The starting design was an antibody Fv, modelled against two loops and the neighbouring strands of a cystatin domain-containing protein from Flavobacterium. All structures and outcomes here were computed, not measured.

Target: MSDNAQLENETLLGGWTNYHAPTPADLAVFSEALNGLLGVRYRPTLVATQIVSGTNYRFQCIASVVHSGLTYDVIASIYRPLRGKSVLVEITPI

Starting design: VH: QVQLVQSGAEVKKPGASVKVSCKASGYTFTNYFMEWVRQAPRQGLEWMGEIIPLINIKRLNQKFKDRVTMTRDTSTSTVYMELSSLRSEDTAVYYCARLHYELGLDYWGQGTLVTVSS VL: DIVMTQTPLSLSVTPGQPASISCRSSQSLLNSDGYTFLYWYLHKPGQPPQLLIYEVSNRASGVPDRFSGSGSGTDFTLKISRVEAEDVGVYYCMQITGLSTTFGGGTKVEIK

Here is the predicted structure of the unmutated complex.
């Protein structure tokens, strides 16, 4: 994996970055968007971002169902607008 | 207001299949699990399985795993339970119920009577 | 599967008298997060089951305060402080912990 490839992807408007460990700022976006999601815990492990009018996020997560302990892998797709709250767009299985 | 509306009563012969629908309204369909529970005559409540509509994952009672299929259609907020290879002991009222993470099975459908007879 | 055993199988109660229903699980219902997913339902003929008590001791919305739940681990109790005519039906405990959801066998409550 090349650091130059990651940096080049991160500087392109409309391009997705490579997946990387979430920063504290990434985790704040995650927590804001998934606040109130019920009965399942999502643990973000990696994130990729895309600059648009705002920012799109893809978080790779391990999901855990609280009552049964069942786990599964998902991508949580989140949109952070220039103004306003980050919103969950979708959760898709990997 | 939360509402679960099930399809109507069915009469089936042994060996046939039945598919019961459950249409949800009044809440965000993909935020909750859906459960299926049945009650045979003069018997208690029996859990058949659950579906997670958001991601289409199921947990089935081992007793039924080879005969039960659970599906959903998120565009119509509807879950389905299909029971195949019907036997007379499958005569029961079949309920769908929403699972709330705190409240448990808080809203139930009206029930669907399935009668299996020769 | 976690086996849920209810006692008694039936109760015949004079109106205004208390009633008590026991539910025992074959293993502890306390999960690693400190939750106990134990519920009580009333099933009246011609109606779907009605939630009474969630997570051992919390009354569902609209449930009269004469209903109370208690217990921990493997032993749980539903009490009705003063039975009324509308309380007639079959009571079930339910657990949702682990691989399968299971119900108790039911306790039929009748008015004398």
């Amino acid at each position: 994996m090349s650091d130059n490839a990651q940096l080049e992807n991160e500087t392109l408007l409309g391009g997705w970055t490579n997946y990387h460990a979430p920063t504290p700022a990434d985790l704040a976006v995650f927590s804001e968007a998934l606040n109130g999601l019920l009965g399942v815990r999502y643990r973000p492990t990696l994130v990729a971002t895309q600059i648009v009018s705002g920012t799109n996020y893809r978080f790779q997560c391990i999901a855990s169902v609280v009552h049964s302990g069942l786990t599964y892998d998902v991508i949580a797709s989140i949109y952070r607008p220039l103004r306003g709250k980050s919103v969950l767009v979708e959760i898709t299985p990997i | 207001q939360v509402q679960l509306v099930q399809s109507g009563a069915e009469v089936k012969k042994p060996g046939a299949s039945v598919k019961v629908s459950c249409k949800a309204s009044g809440y965000t369909f993909t935020n909750y699990f859906m459960e299926w529970v049945r009650q045979a005559p003069r018997q208690g409540l029996e859990w058949m399985g659950e579906i997670i509509p958001l991601i289409n994952i199921k947990r089935l009672n081992q007793k039924f795993k080879d005969r039960v299929t659970m599906t959903r259609d998120t565009s119509t907020s509807t879950v389905y339970m299909e029971l195949s290879s019907l036997r007379s002991e499958d005569t029961a009222v079949y309920y769908c119920a929403r699972l709330h993470y705190e409240l448990g099975l808080d809203y139930w459908g009206q029930g669907t009577l399935v009668t299996v007879s020769s | 599967d976690i086996v849920m055993t209810q006692t008694p199988l039936s109760l015949s109660v004079t109106p205004g008298q208390p009633a008590s229903i026991s539910c025992r699980s074959s293993q502890s219902l306390l999960n690693s997060d400190g939750y106990t997913f134990l519920y009580w339902y009333l099933h009246k003929p011609g109606q779907p089951p009605q939630l009474l008590i969630y997570e051992v001791s919390n009354r569902a919305s609209g449930v009269p305060d004469r209903f109370s739940g208690s217990g921990s681990g493997t032993d749980f109790t539903l009490k009705i402080s003063r039975v009324e005519a509308e309380d007639v039906g079959v009571y079930y405990c339910m657990q949702i912990t682990g691989l399968s959801t299971t119900f108790g066998g039911g306790t039929k409550v009748e008015i004398k």

HC and LC mark the antibody's heavy and light chains, each numbered sequentially, and residues without a chain label belong to the target. The target's His67 lay among HC Phe33, HC Leu99, LC Phe37 and LC Ile96. HC Tyr32 and HC Tyr101 covered the other loop at Leu38, while CDR-H2 laid aliphatic side chains against Tyr72, Ile91 and Pro93. LC Asp33 formed a salt bridge with Arg41.

The variant with HC Tyr101 to Thr and LC Ile96 to Gln was predicted to be detrimental. The tyrosine had rested on Leu38 and Gly39, and the isoleucine on His67. The variant could not be placed with confidence, so its contacts are unknown, but smaller or more polar side chains plausibly covered both loops less well.

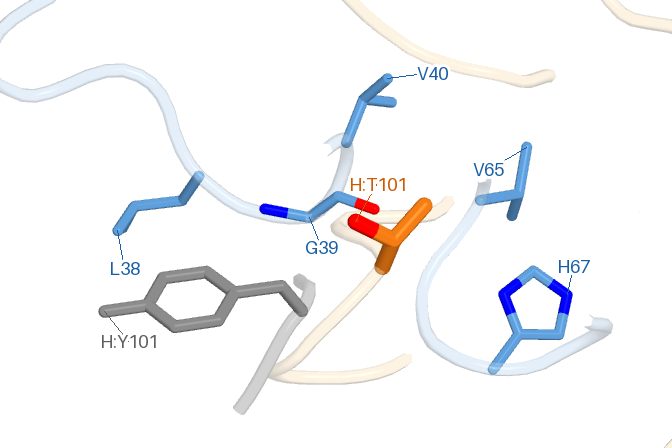
HC Tyr101 to Thr near Leu38, Gly39 and His67, with the old side chain gray, the new one orange and target residues blue. In every panel, a dashed line is a polar contact in that particular model; the description keeps to bonds found in a majority of the models.

HC Ile52 to Leu, LC Asn31 to Arg and LC Thr97 to Ser together made a much tighter predicted binder, which became the baseline. LC Asn31 had only grazed Val66, whereas the arginine hydrogen-bonded to the backbone of Val66 and His67. A long side chain with several donors suits a loop's exposed carbonyls, making this the likeliest contributor, although it was not tested alone. The other two positions touched the target only lightly, before and after. Elsewhere HC Glu50 settled against His67, HC Leu54 reached Leu37, HC Ile55 moved from Tyr72 to Ile91, and the Arg41 salt bridge was lost.

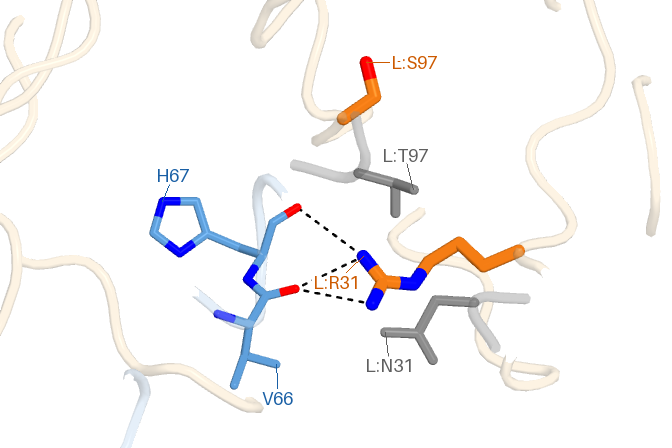
LC Asn31 to Arg and LC Thr97 to Ser beside Val66 and His67.

After HC Phe33 to Gly and LC Gly98 to Gln, predicted binding deteriorated sharply. Removing the ring gave up its packing on Val65 and His67, and the glutamine merely leaned on Ser68, where the glycine had made a backbone-to-backbone hydrogen bond. The antibody shifted, and new hydrogen bonds from CDR-H1 to Leu37 and Gly39 apparently did not compensate.

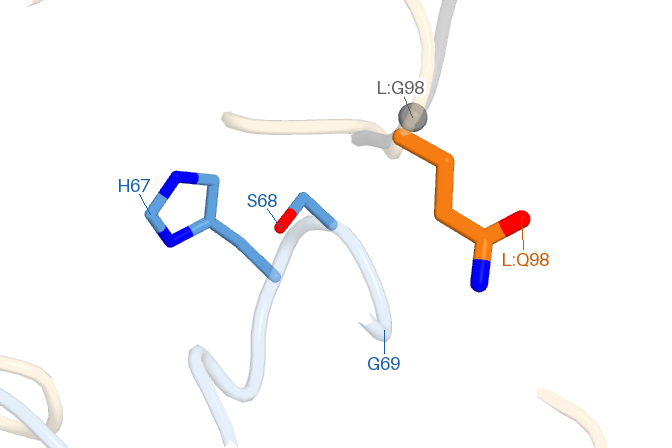
LC Gly98 to Gln near His67, Ser68 and Gly69, with the old binder laid onto the new pose.

Combining HC Phe33 to Glu, HC Lys58 to Phe and LC Gly98 to Thr was scored as detrimental. The glutamate kept Val65 but lost His67, and put a charge beside a nonpolar surface. The threonine traded the Ser68 hydrogen bond for packing, while HC position 58 lost its faint contact with Tyr72. In the shifted pose HC Asn31 gained hydrogen bonds to Val40 and Tyr42, but HC Glu50 lost its own to His67.

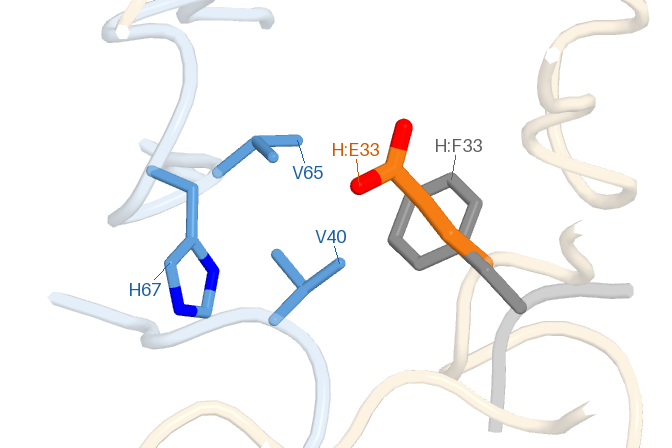
HC Phe33 to Glu beside Val40, Val65 and His67.

HC Phe33 to Gln with HC Ile55 to Leu was expected to bind much more loosely than the baseline. The glutamine only brushed Val65, suggesting that a flexible amide could not replace the ring's broad face against Val65 and His67. The leucine lay on Tyr72 and Pro93 instead of Ile91. Again the antibody moved, and HC Glu50 let go of His67.

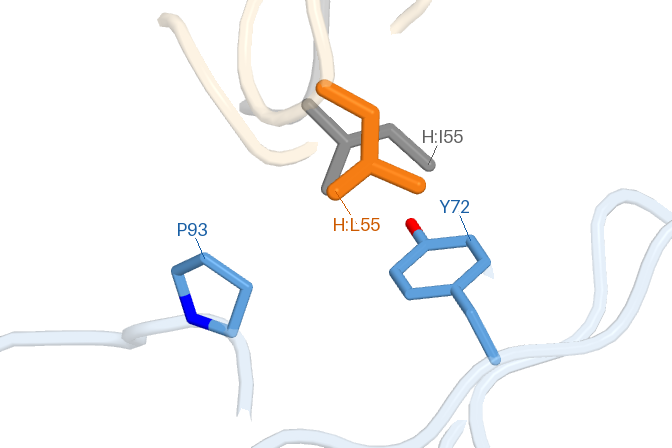
HC Ile55 to Leu near Tyr72 and Pro93, with the old binder laid onto the new pose.

With HC Pro53 to Leu and LC Ser97 to Thr, modelled binding fell steeply. HC position 53 made no stable contact either way, and LC position 97 lost only a glancing touch on Ser68, so the contacts do not explain the drop. The proline may have helped hold CDR-H2 in shape.

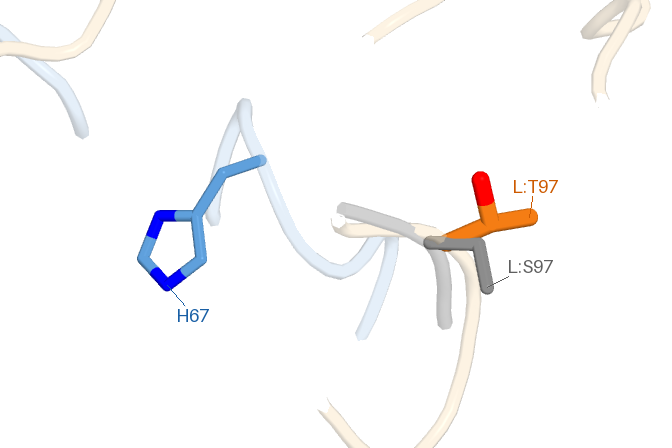
LC Ser97 to Thr beside His67.

The HC Leu99 to Ile and LC Arg31 to Glu variant was predicted to be strongly detrimental, and had no reliable pose. The leucine had packed on His67, and branching closer to the backbone may have spoiled that fit. A charged glutamate also cannot donate the hydrogen bonds that arginine had made to the Val66 and His67 backbone.

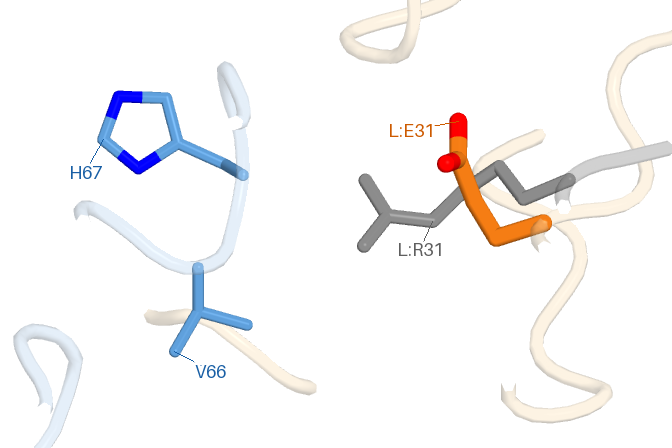
LC Arg31 to Glu near Val66 and His67, with the variant laid onto the earlier design's pose.

HC Leu52 to Trp and HC Arg59 to Tyr gave a far looser binder in the prediction. The leucine had scarcely reached Val40, while the arginine had lain along Ser68 and Leu70. Two new aromatic rings might have crowded the site, or the arginine might have been needed. Without a trustworthy pose, these possibilities could not be separated.

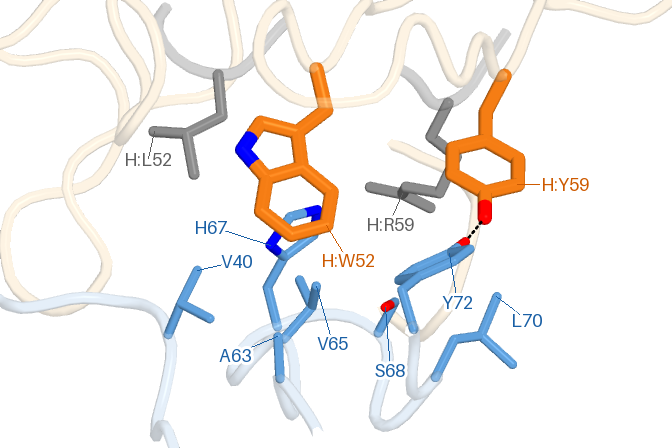
HC Arg59 to Tyr and HC Leu52 to Trp near Val40, Ser68, Leu70 and Tyr72.

Following HC Leu54 to Trp and HC Lys58 to Tyr, computed binding deteriorated greatly. The leucine had spanned Leu37 and Ile91, whereas the tryptophan kept Ile91 but exchanged Leu37 for Glu90, probably a poorer partner for a large hydrophobic ring. HC position 58 stayed at the fringe of Tyr72.

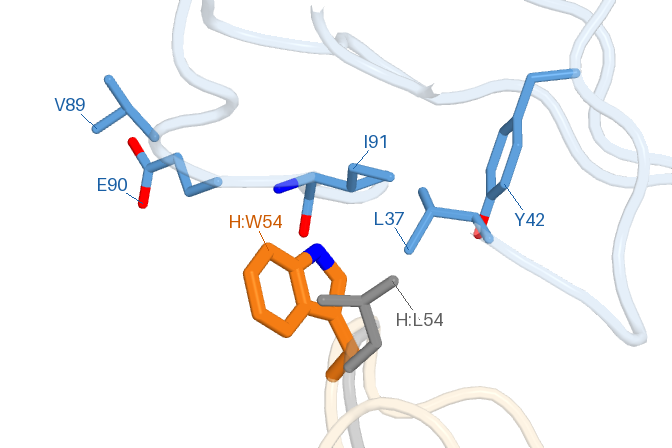
HC Leu54 to Trp among Leu37, Glu90 and Ile91.

The variant carrying HC Thr28 to Lys and HC Leu52 to Trp was predicted to be beneficial and became the baseline. HC position 28 had no lasting contact before or after. The indole, however, packed against Val40, Tyr42, Val65 and Tyr72, a hydrophobic patch that leucine had hardly reached, and probably supplied the gain. HC Asn31 also gained a hydrogen bond to the Gly36 backbone and joined HC Tyr32 on Leu38, while HC Arg59 left Leu70. Since tryptophan fitted here, the earlier loss with it more likely came from HC Tyr59 or from that pairing.

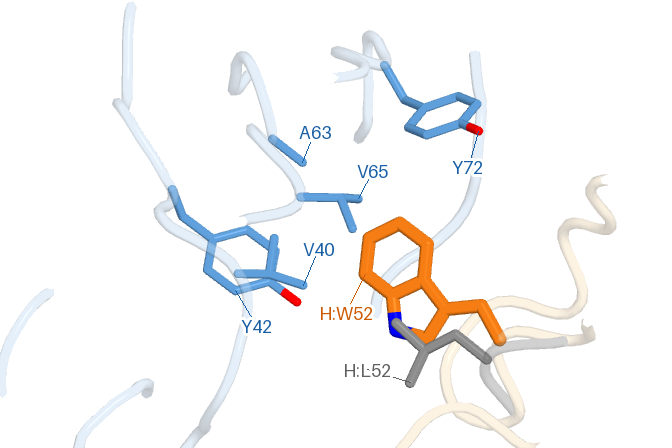
HC Leu52 to Trp beside Val40, Tyr42, Val65 and Tyr72.

HC Trp52 to Leu, HC Leu103 to Thr and LC Ser32 to Arg were expected to loosen binding considerably. Of the indole's partners, leucine retained only Tyr72, and the hydrogen bonds to Gly36 and Ser68 disappeared too. Neither of the other positions engaged the target before or after, which pointed to the missing tryptophan as the main cause.

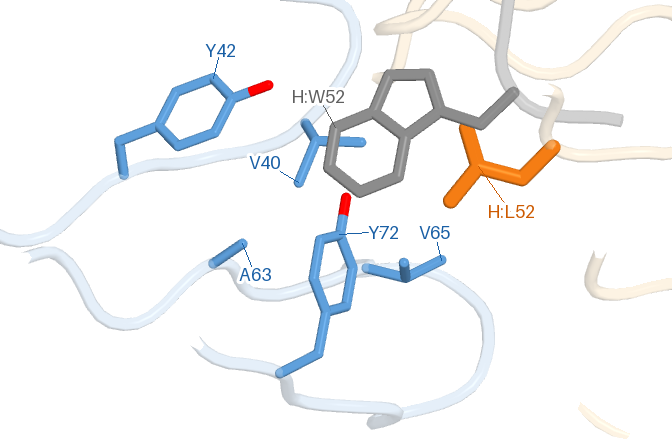
HC Trp52 to Leu beside Val40, Tyr42, Val65 and Tyr72.

After HC Trp52 to Ile, LC Ser32 to Arg and LC Ser97 to Thr, predicted binding was far weaker, and no dependable pose emerged. The two serines had offered only a slight touch on Ser68, from LC Ser97. The simplest reading was that isoleucine was too small to cover the patch beneath the indole.

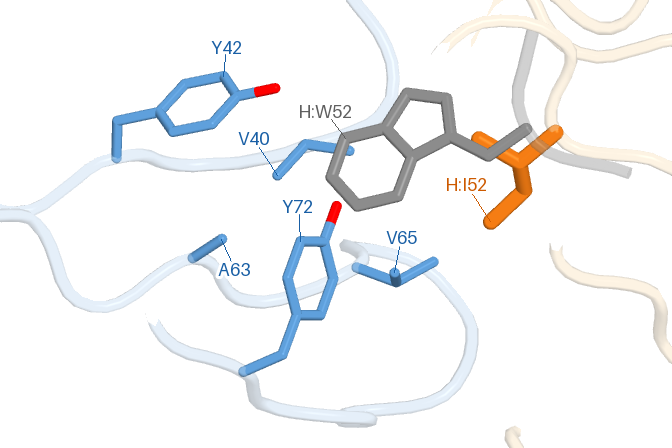
HC Trp52 to Ile near Val40, Tyr42, Val65 and Tyr72.

The combination of HC Phe33 to Gln, HC Glu50 to His and HC Ile55 to Met was scored as highly detrimental. The phenylalanine had packed on Val40, Val65 and His67, but glutamine just grazed Val65. The new histidine made no stable contact where glutamate had hydrogen-bonded to His67, so that target residue lost two partners at once. The methionine left Ile91 for Tyr72 and Pro93, and the displaced antibody lost its bonds to Gly36 and Ser68.

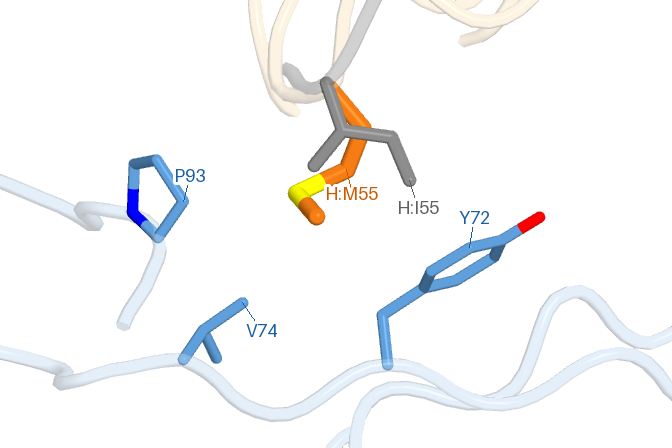
HC Ile55 to Met near Tyr72, Val74 and Pro93, with the old binder laid onto the new pose.

HC Asn31 to Tyr, HC Tyr32 to Phe and HC Phe33 to Tyr made a much looser predicted binder, whose placement was uncertain. The asparagine had bonded to the Gly36 backbone while nestling against Leu37 and Leu38, a role that a bulky ring would struggle to copy. The other mutations removed a hydroxyl near Leu38 and added one near Val40, Val65 and His67. Any of these could have contributed.

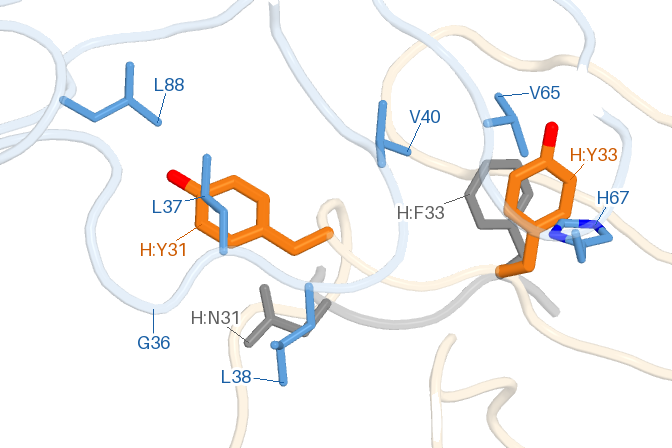
HC Asn31 to Tyr and HC Phe33 to Tyr near Gly36, Leu37, Leu38, Val65 and His67.

With HC Tyr101 to Ile and LC Gly98 to Asn, modelled binding deteriorated, though the contacts offered little explanation. Isoleucine still met Gly39 and Val66, and asparagine kept the backbone bond to Ser68 while adding contact with Leu70. HC Arg59 did come away from Ser68, and a flat ring may cover Gly39 better than a branched side chain.

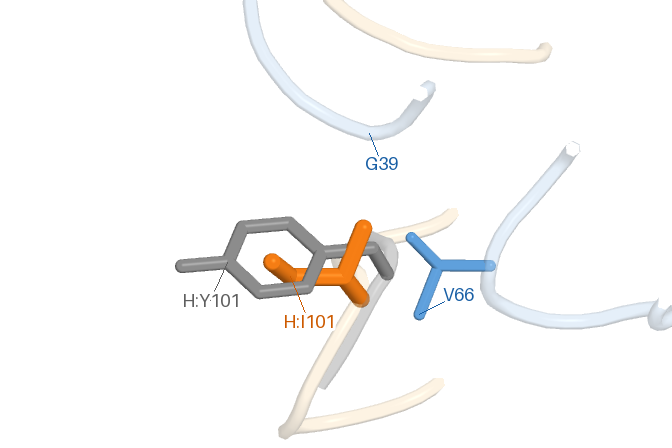
HC Tyr101 to Ile beside Gly39 and Val66.

The variant with HC Asn31 to Phe, HC Trp52 to Tyr and LC Ser97 to Trp was predicted to be severely detrimental and could not be positioned reliably. Phenylalanine has no side-chain donor for Gly36, and tyrosine offers the hydrophobic patch less surface than an indole. The new tryptophan may also have crowded Ser68, which the serine had only skimmed.

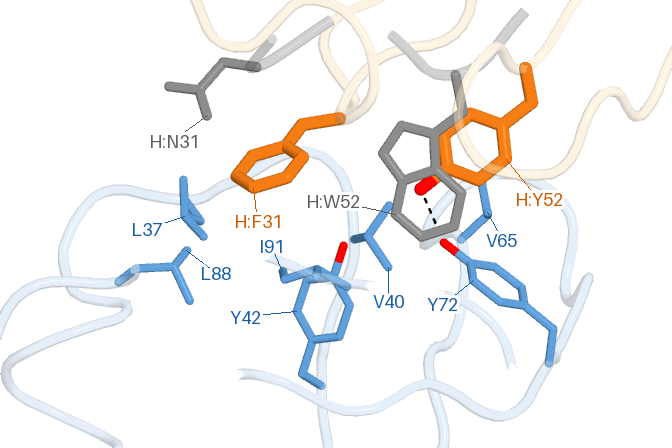
HC Trp52 to Tyr and HC Asn31 to Phe near Leu37, Val40, Tyr42, Val65 and Tyr72.

The best design overall therefore carried HC Thr28 to Lys, HC Ile52 to Trp (by way of Leu), LC Asn31 to Arg and LC Thr97 to Ser. It was predicted to bind far better than the start, with a confidently modelled interface.

Final design: VH: QVQLVQSGAEVKKPGASVKVSCKASGYKFTNYFMEWVRQAPRQGLEWMGEIWPLINIKRLNQKFKDRVTMTRDTSTSTVYMELSSLRSEDTAVYYCARLHYELGLDYWGQGTLVTVSS VL: DIVMTQTPLSLSVTPGQPASISCRSSQSLLRSDGYTFLYWYLHKPGQPPQLLIYEVSNRASGVPDRFSGSGSGTDFTLKISRVEAEDVGVYYCMQISGLSTTFGGGTKVEIK

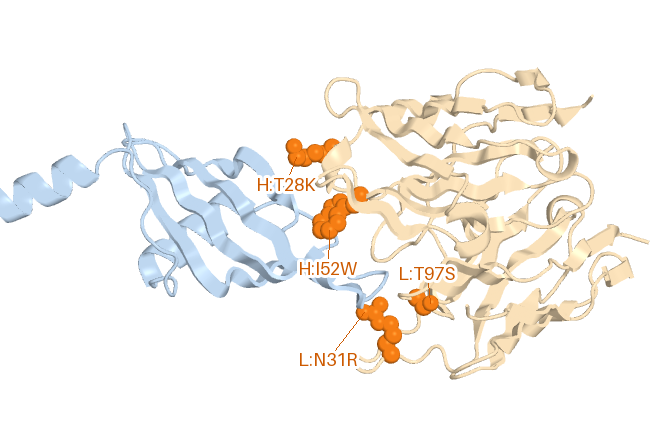
The final complex, with the target pale blue, the binder pale orange and side chains that differ from the start as orange spheres.

The predictions favored a binder that enclosed the target's His67 and hydrogen-bonded to the backbone around it. HC Phe33, HC Leu99, LC Phe37 and LC Ile96 supplied aromatic and aliphatic walls, and HC Glu50 a polar partner. LC Arg31 provided a long donor for the Val66 and His67 backbone, and LC Gly98 paired its backbone with Ser68, against which HC Arg59 also lay. Next to this loop, they favored a large aromatic at HC position 52 across Val40, Tyr42, Val65 and Tyr72, flanked by HC Ile55 on Ile91 and HC Ile57 on Tyr72. The loop from Gly36 to Gly39 was best served by a small amide at HC position 31 and tyrosines at HC positions 32 and 101. The Arg41 salt bridge appeared dispensable.

Because every variant combined mutations, these preferences remain inferences. With that caution, the predictions argued against replacing HC Phe33 or HC Pro53, shrinking HC Trp52, reversing the charge of LC Arg31, giving LC Gly98 a side chain, or putting bulky rings at HC positions 31, 54 and 59.